Antibody Fv design against a protostome ETS domain

The site on this ETS domain-containing protein from Protostomia poses a problem of mixed charge. Arginines and lysines lie among aspartates and tyrosines, so a binder has to accommodate both signs of charge within a short distance and make up for the water it displaces from polar groups.

Target sequence: GQIQLWQFLLELLSDCGNSSCITWEGTNGEFKMIDPDEVARRWGERKSKPNMNYDKMSRALRYYYDKNIMTKVHGKRYAYKFDFAGLAQTMQPATVDPVINA

Starting Fv: VH: QVQLVQSGAEVKKPGASVKVSCKASGYTITDYNMQWVRQAPGQGLEWMGEINPERDSAEYTENFKDRVTMTRDTSTSTVYMELSSLRSEDTAVYYCARDYETPRRGGRFDVWGQGTLVTVSS VL: DIQMTQSPSSLSASVGDRVTITCGASENIYISVNWYQQKPGKAPKLLIYGASNLEDGVPSRFSGSGSGTDFTLTISSLQPEDFATYYCQNTASEVITFGQGTKVEIK

A model of the two together, with the target as the first chain:
Amino acid sequence: GQIQLWQFLLELLSDCGNSSCITWEGTNGEFKMIDPDEVARRWGERKSKPNMNYDKMSRALRYYYDKNIMTKVHGKRYAYKFDFAGLAQTMQPATVDPVINA
Amino acid sequence: QVQLVQSGAEVKKPGASVKVSCKASGYTITDYNMQWVRQAPGQGLEWMGEINPERDSAEYTENFKDRVTMTRDTSTSTVYMELSSLRSEDTAVYYCARDYETPRRGGRFDVWGQGTLVTVSS
Amino acid sequence: DIQMTQSPSSLSASVGDRVTITCGASENIYISVNWYQQKPGKAPKLLIYGASNLEDGVPSRFSGSGSGTDFTLTISSLQPEDFATYYCQNTASEVITFGQGTKVEIK
Repeated sequence: GQIQLWQFLLELLSDCGNSSCITWEGTNGEFKMIDPDEVARRWGERKSKPNMNYDKMSRALRYYYDKNIMTKVHGKRYAYKFDFAGLAQTMQPATVDPVINA
Repeated sequence: QVQLVQSGAEVKKPGASVKVSCKASGYTITDYNMQWVRQAPGQGLEWMGEINPERDSAEYTENFKDRVTMTRDTSTSTVYMELSSLRSEDTAVYYCARDYETPRRGGRFDVWGQGTLVTVSS
Repeated sequence: DIQMTQSPSSLSASVGDRVTITCGASENIYISVNWYQQKPGKAPKLLIYGASNLEDGVPSRFSGSGSGTDFTLTISSLQPEDFATYYCQNTASEVITFGQGTKVEIK
């Protein structure tokens, strides 16, 4: 199927060659976008959406808070944390997910 | 206490521009996005777009993208919305609203400005 | 864009009545729905967020429920200060959309 934003972020994070724009840090599941504009640009490339930017991408991440698959790290700019337990629940049921076209 | 105080009512002619200010107090404006919503007389709420004061970047709906500009001045804790090429259909109350979010729950408009009536008439 | 359809458009009720307002989303939005109250000449006021969470300072007679596409705002015992227009809001998509509003009037 089509790649989802959370899958894309994990793909980037799994390759330490991307640490100039996104990297794991802090507690388990926590990551930071070192260069959020570059992350958004790459997401736009992956989805063939040349108008993608961080603000649009971040709106999609806010939907993930409601889905219990991601949270915003309090007090840290551009930092988020995966909730892998919530993510596992998402992977099991087939769901219609209106993730914002980020 | 968090407050958003908007500039006063305006009367404009078709083709003019209007710039509405929204001064925030009680929080740091770069912590949250600011939303703009308008309401024509007797009508519902229409979202116009948002500004990210931290990044000084904005997103607009298709209906407004060619005529609206949102800016901010962090030194005065103020956000601005400017709408150009005014038409009579733009007569409405314009609201700013803080887009509040927590680590575990998506956004909501928790604090609104009092509204700014913009009347466009010949 | 996700459309939010409120029902009814208006209703008349008496103090003490139980009032139910519904909001249907054109797509599954999970629980990404907020509810606002607006009195004439005033800005909207947040009541419920995330479908069912009561905003601080909002009376407990207000409650929200639903997930997916069907959402409900309930006022368990209508008070004089509750006569207002109520709006649901979709926050799941790139474009924020509101329902058309439900006017609750005194009978």

Every structure here, and every gain, loss or lack of change, is estimated by computation rather than measured. Binder residues carry H: for the heavy chain or L: for the light chain, and target residues have no prefix. Numbering runs sequentially along each chain and follows no antibody scheme. Each round makes script-chosen replacements in the baseline, the best design so far.

At the start, CDR-H2 faces the region around Asp55 and Arg59, CDR-H3 reaches Arg62, Asp66 and Lys72, and the light chain covers Tyr63.

Round 1. H:Gly106Asp with L:Tyr30Phe is predicted to destabilize the complex severely. In the baseline, the backbone of H:Gly106 in CDR-H3 hydrogen-bonds to Asp66, and L:Tyr30 in CDR-L1 rests against Tyr63, Asp66 and Lys67. The variant cannot be placed reliably on the target. A new carboxylate beside Asp66 may be repelled, but that effect cannot be separated from the loss of glycine's flexibility or the tyrosine hydroxyl. Neither replacement is kept.

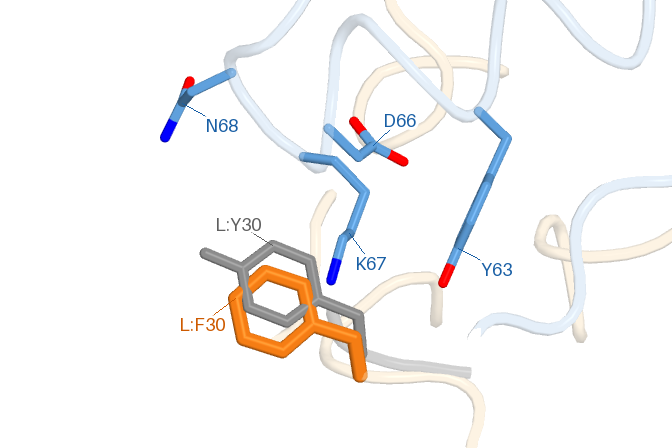
L:Tyr30Phe is overlaid on the baseline pose, with the old side chain gray, the new one orange, and target Tyr63, Asp66, Lys67 and Asn68 blue. Only one of the repeated predictions is pictured each time, with dashes for its possible hydrogen bonds; the text goes by what most predictions agree on, which may be fewer bonds.

Round 2. H:Ser57Thr leaves predicted affinity about the same. Both serine and threonine at this CDR-H2 position hydrogen-bond to Asp55, so the extra methyl group seems to be tolerated without adding anything. Serine stays.

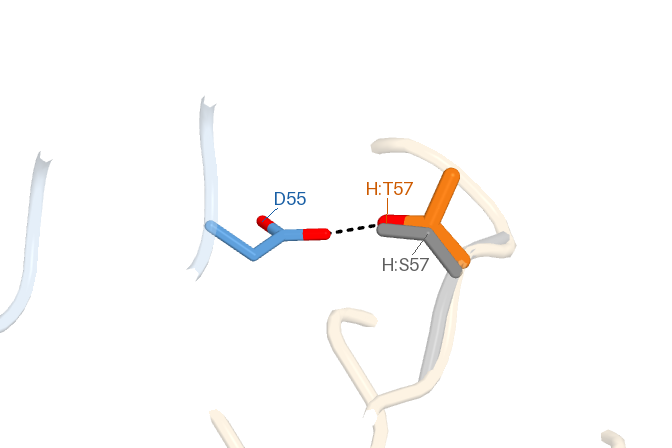
H:Ser57Thr is shown beside target Asp55.

Round 3. L:Ile96Met is computed to be neutral. The CDR-L3 isoleucine only grazes Arg59, and methionine makes similarly faint contact with Arg59 and Arg62. H:Glu50 and H:Glu59 gain packing against Arg59, with no evident benefit. The baseline is unchanged.

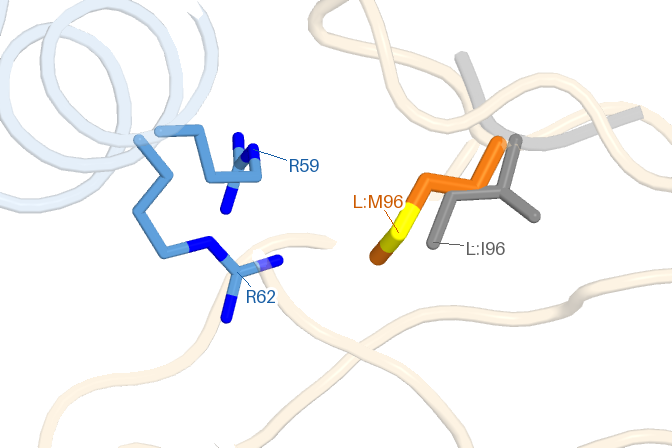
L:Ile96Met is shown with target Arg59 and Arg62.

Round 4. With L:Tyr30Pro, computed binding goes down. Proline still lies against Tyr63 and Lys67 but gives up the contact with Asp66. The heavy chain adjusts too, gaining hydrogen bonds to Arg77 and Asp55 while H:Arg55 loses its hold on Tyr54, Asp55 and Tyr78. A small, rigid ring probably covers this patch less well than an aromatic one, although the distant losses may also matter. Tyrosine is retained.

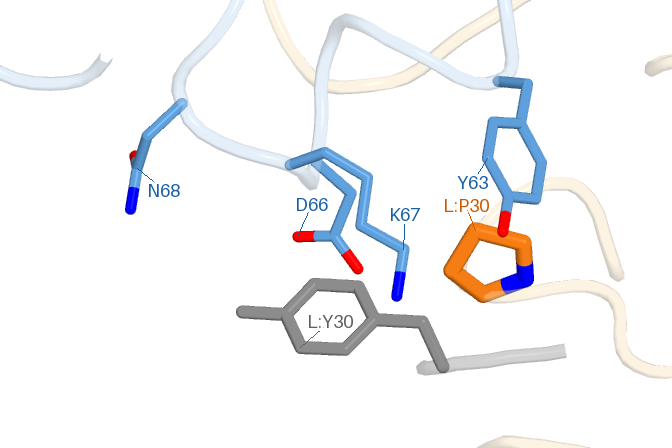
L:Tyr30Pro appears with target Tyr63, Asp66, Lys67 and Asn68.

Round 5. The pair L:Ile29Ala and L:Ser32Ala ranks far lower than the baseline. In the unedited CDR-L1, L:Ile29 brushes Tyr63 and Pro98, while L:Ser32 sits against Tyr63 and hydrogen-bonds to Asp66. No dependable binding mode emerges for the variant. Alanine lacks serine's hydroxyl, and trimming the isoleucine may loosen the loop, so either could be responsible. Both are dropped.

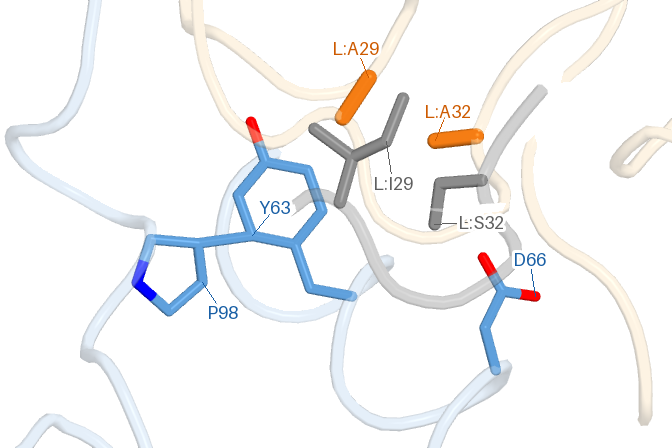
L:Ser32Ala and L:Ile29Ala are shown with target Tyr63, Asp66 and Pro98.

Round 6. H:Arg55Asn with H:Glu101Asp sharply decreases predicted affinity. H:Arg55 in CDR-H2 normally forms salt bridges with Asp37 and Asp55, leans on Tyr54 and hydrogen-bonds to Tyr78. H:Glu101 in CDR-H3 packs and pairs with Arg62. The variant's placement is too uncertain to give new contacts, but lost charge at one position and shorter reach at both are plausible causes. The baseline stands.

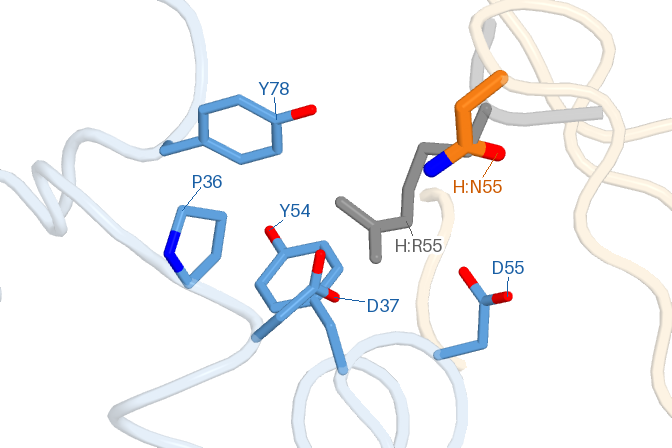
H:Arg55Asn is overlaid on the baseline pose near target Asp37, Tyr54, Asp55 and Tyr78.

Round 7. Together, H:Pro103Gln and H:Arg105Met are computed to be unfavorable. At H:103 in CDR-H3, a backbone-to-backbone hydrogen bond with Lys72 gives way to packing against His74. At H:105, the salt bridge with Asp66 becomes marginal contact with Tyr65 and Asp66. The H:Arg55 bridge to Asp55 and some packing on Arg62 and Tyr63 also disappear. The loop may depend on proline's shape, arginine's charge or both, and it keeps its original residues.

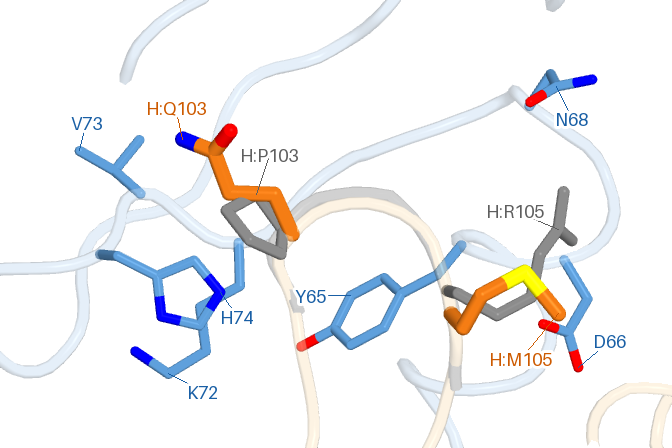
H:Pro103Gln and H:Arg105Met are shown with target Tyr65, Asp66, Lys72 and His74.

Round 8. H:Glu59Met ranks level with the baseline. The CDR-H2 glutamate hydrogen-bonds to Asn53 and lies against Lys56, but sits near the like charge of Asp55. Methionine keeps only the Lys56 packing, while H:Asp99 gains a salt bridge with Arg59. Relief from repulsion may roughly offset the lost hydrogen bond. The replacement is not adopted.

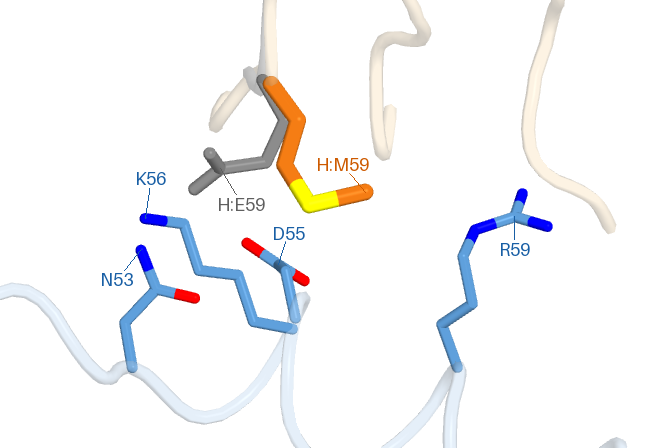
H:Glu59Met appears among target Asn53, Asp55, Lys56 and Arg59.

Round 9. After H:Gly107Glu and L:Ile29Glu, computed binding holds steady. Both positions previously had only glancing contacts. Now H:Glu107 in CDR-H3 packs and forms a salt bridge with Arg62, and L:Glu29 settles against Tyr63. The binder also shifts: new hydrogen bonds form, but H:Arg55 loses its links to Asp55 and Tyr78, H:Ser57 loses its bond to Asp55, and H:Glu50 comes near that same acid. These costs appear to cancel the gains, and the pair is set aside.

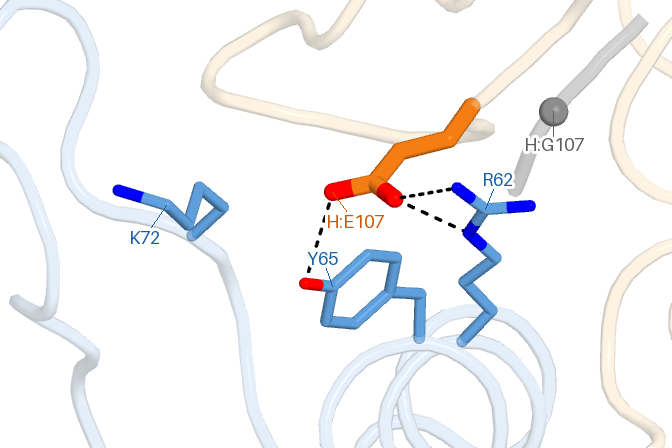
H:Gly107Glu is shown with target Arg62, Tyr65 and Lys72.

Round 10. H:Pro53Tyr is predicted to stabilize the complex. The CDR-H2 proline has no consistent target contact, and tyrosine only skims Lys72 and His74. More changes next door: H:Glu54 trades its packing and salt bridge with Arg77 for a salt bridge with Lys72 and a hydrogen bond to Tyr54. H:Asn52 gains a hydrogen bond to Ser58, and H:Arg55 loses its bridge to Asp55. The benefit is probably indirect, through a rearranged loop. This variant becomes the baseline.

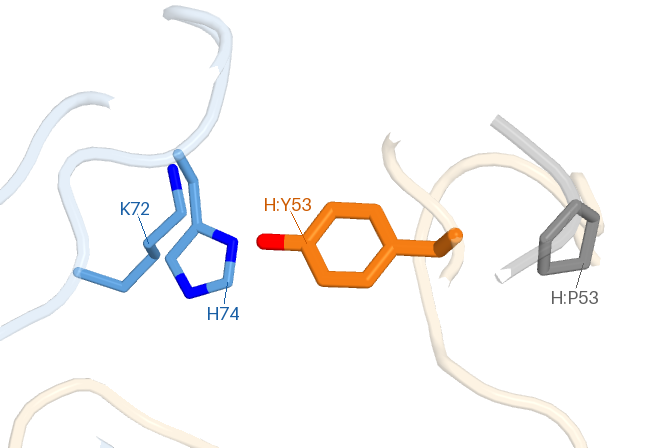
H:Pro53Tyr is shown near target Lys72 and His74, with the earlier binder overlaid on the new pose.

Round 11. With H:Glu50Asp and L:Thr91Ile, predicted affinity increases. The shorter CDR-H2 acid keeps its salt bridge with Arg59 without the former packing, and L:91 in CDR-L3 moves its slight contact from Asp66 to Arg62. Elsewhere, L:Glu94 gains a salt bridge with Lys49, and the H:Pro103 backbone bond to Lys72 is re-established. H:Asn52 loses its bond to Asp55, and L:Ser32 its packing on Tyr63. These mixed changes single out neither replacement, and both are carried forward.

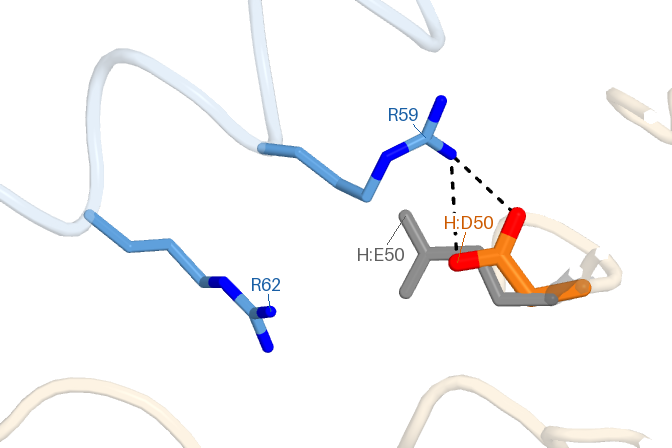
H:Glu50Asp appears with target Arg59 and Arg62.

Round 12. H:Ser57Thr, now on the updated baseline, is again computed to be neutral. The hydrogen bond to Asp55 persists, suggesting that either small hydroxyl side chain serves here. Serine remains.

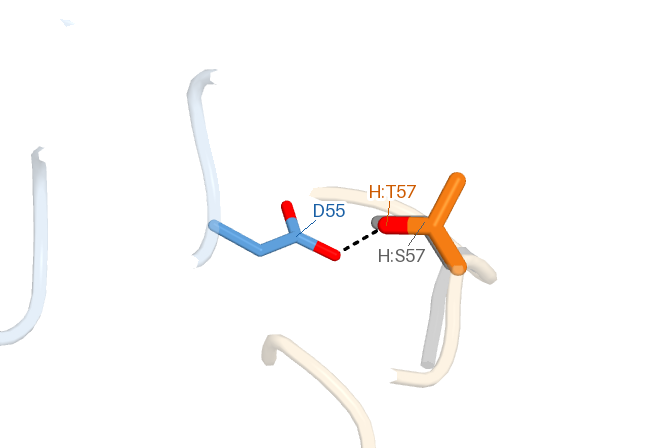
H:Ser57Thr is drawn next to target Asp55.

Round 13. H:Arg55Glu sends computed binding steeply down. The baseline arginine pairs with Asp37 and rests on Tyr54, whereas the variant has no trustworthy docked structure. Glutamate would turn attraction to Asp37 into repulsion. Read alongside round 6, this suggests that the position needs a long, positive side chain, and arginine stays.

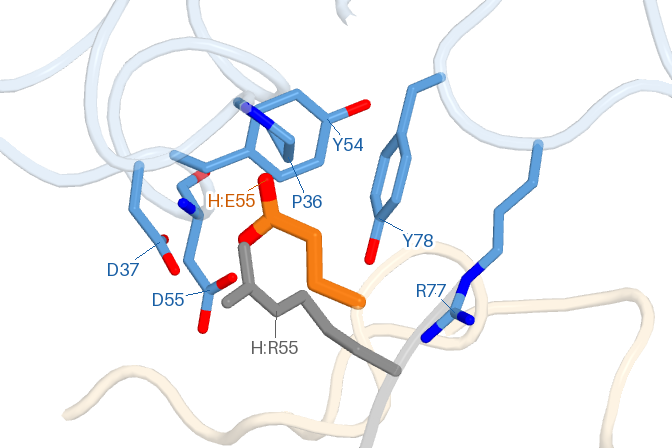
H:Arg55Glu is overlaid on the baseline pose near target Asp37, Tyr54, Asp55 and Tyr78.

Round 14. H:Glu101Lys with H:Pro103Phe is computed to be strongly unfavorable. In the baseline, H:Glu101 forms a salt bridge with Arg62, H:Pro103 bonds to the Lys72 backbone, and both lie against His74. Modelling finds no convincing arrangement for the variant. Lysine may be repelled by Arg62, and phenylalanine may crowd or reshape CDR-H3, but their shares are unknown. Neither is kept.

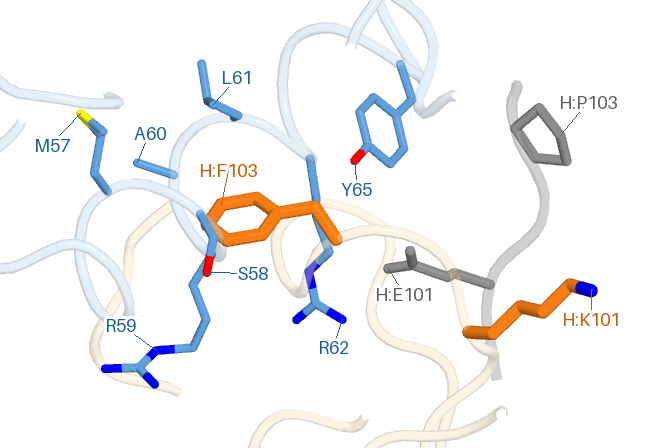
H:Pro103Phe and H:Glu101Lys are overlaid on the baseline pose with target Ser58, Arg59, Arg62 and Tyr65.

Round 15. H:Glu59Asp ranks higher than the baseline. Aspartate preserves the hydrogen bond to Asn53 and the packing against Asp55 and Lys56. It also forms salt bridges with Lys56 and Arg59 and avoids glutamate's close charge approach to Asp55. Its packing on Asn53 is lost, as is that of H:Asn52 on Asp55. Since removing the charge was neutral on the round 8 baseline, the gain probably comes from placing it better. The replacement is kept.

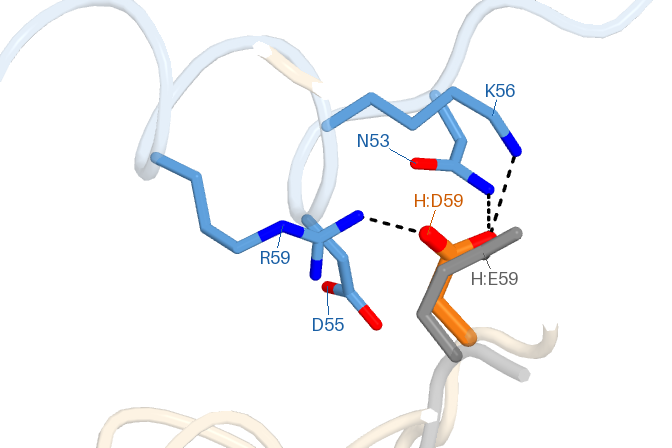
H:Glu59Asp appears among target Asn53, Asp55, Lys56 and Arg59.

The best design overall carries H:Glu50Asp, H:Pro53Tyr, H:Glu59Asp and L:Thr91Ile. It ranks far higher than the starting Fv, and its interface is predicted with confidence.

Final Fv: VH: QVQLVQSGAEVKKPGASVKVSCKASGYTITDYNMQWVRQAPGQGLEWMGDINYERDSADYTENFKDRVTMTRDTSTSTVYMELSSLRSEDTAVYYCARDYETPRRGGRFDVWGQGTLVTVSS VL: DIQMTQSPSSLSASVGDRVTITCGASENIYISVNWYQQKPGKAPKLLIYGASNLEDGVPSRFSGSGSGTDFTLTISSLQPEDFATYYCQNIASEVITFGQGTKVEIK

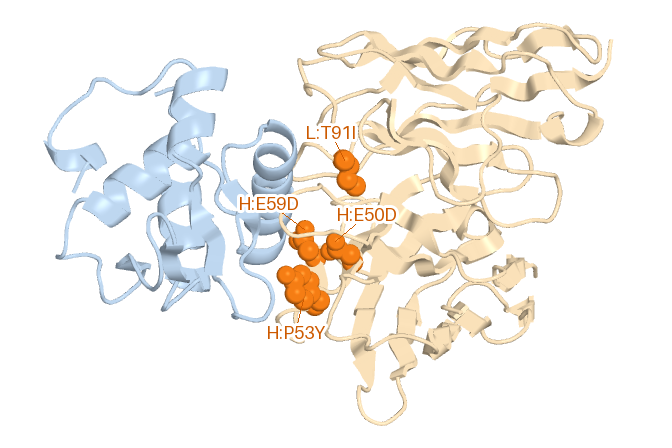
The whole final complex is shown with the target pale blue, the binder pale orange, and side chains that differ from the start as orange spheres.

Against this target, the predictions favor charges matched residue by residue. Short acids at H:50 and H:59 serve the Arg59 and Lys56 patch, although the aspartate at H:50 is supported only in combination with L:Ile91. H:Asp99 and H:Glu101 meet Arg62, H:Glu54 meets Lys72, and L:Glu94 meets Lys49. The target's acids take arginines, with H:Arg55 opposite Asp37 and H:Arg105 opposite Asp66.

Around these pairs, the models favor tyrosine over proline at H:53 and at L:30, where the ring covers Tyr63, Asp66 and Lys67. They accept serine or threonine at H:57. H:Pro103, H:Gly106 and L:Ser32 supply hydrogen bonds that look worth preserving, though the evidence comes only from paired replacements. The predictions argue against reversing a matched charge, above all at H:55, and against counting on a new salt bridge when it comes at the expense of existing contacts.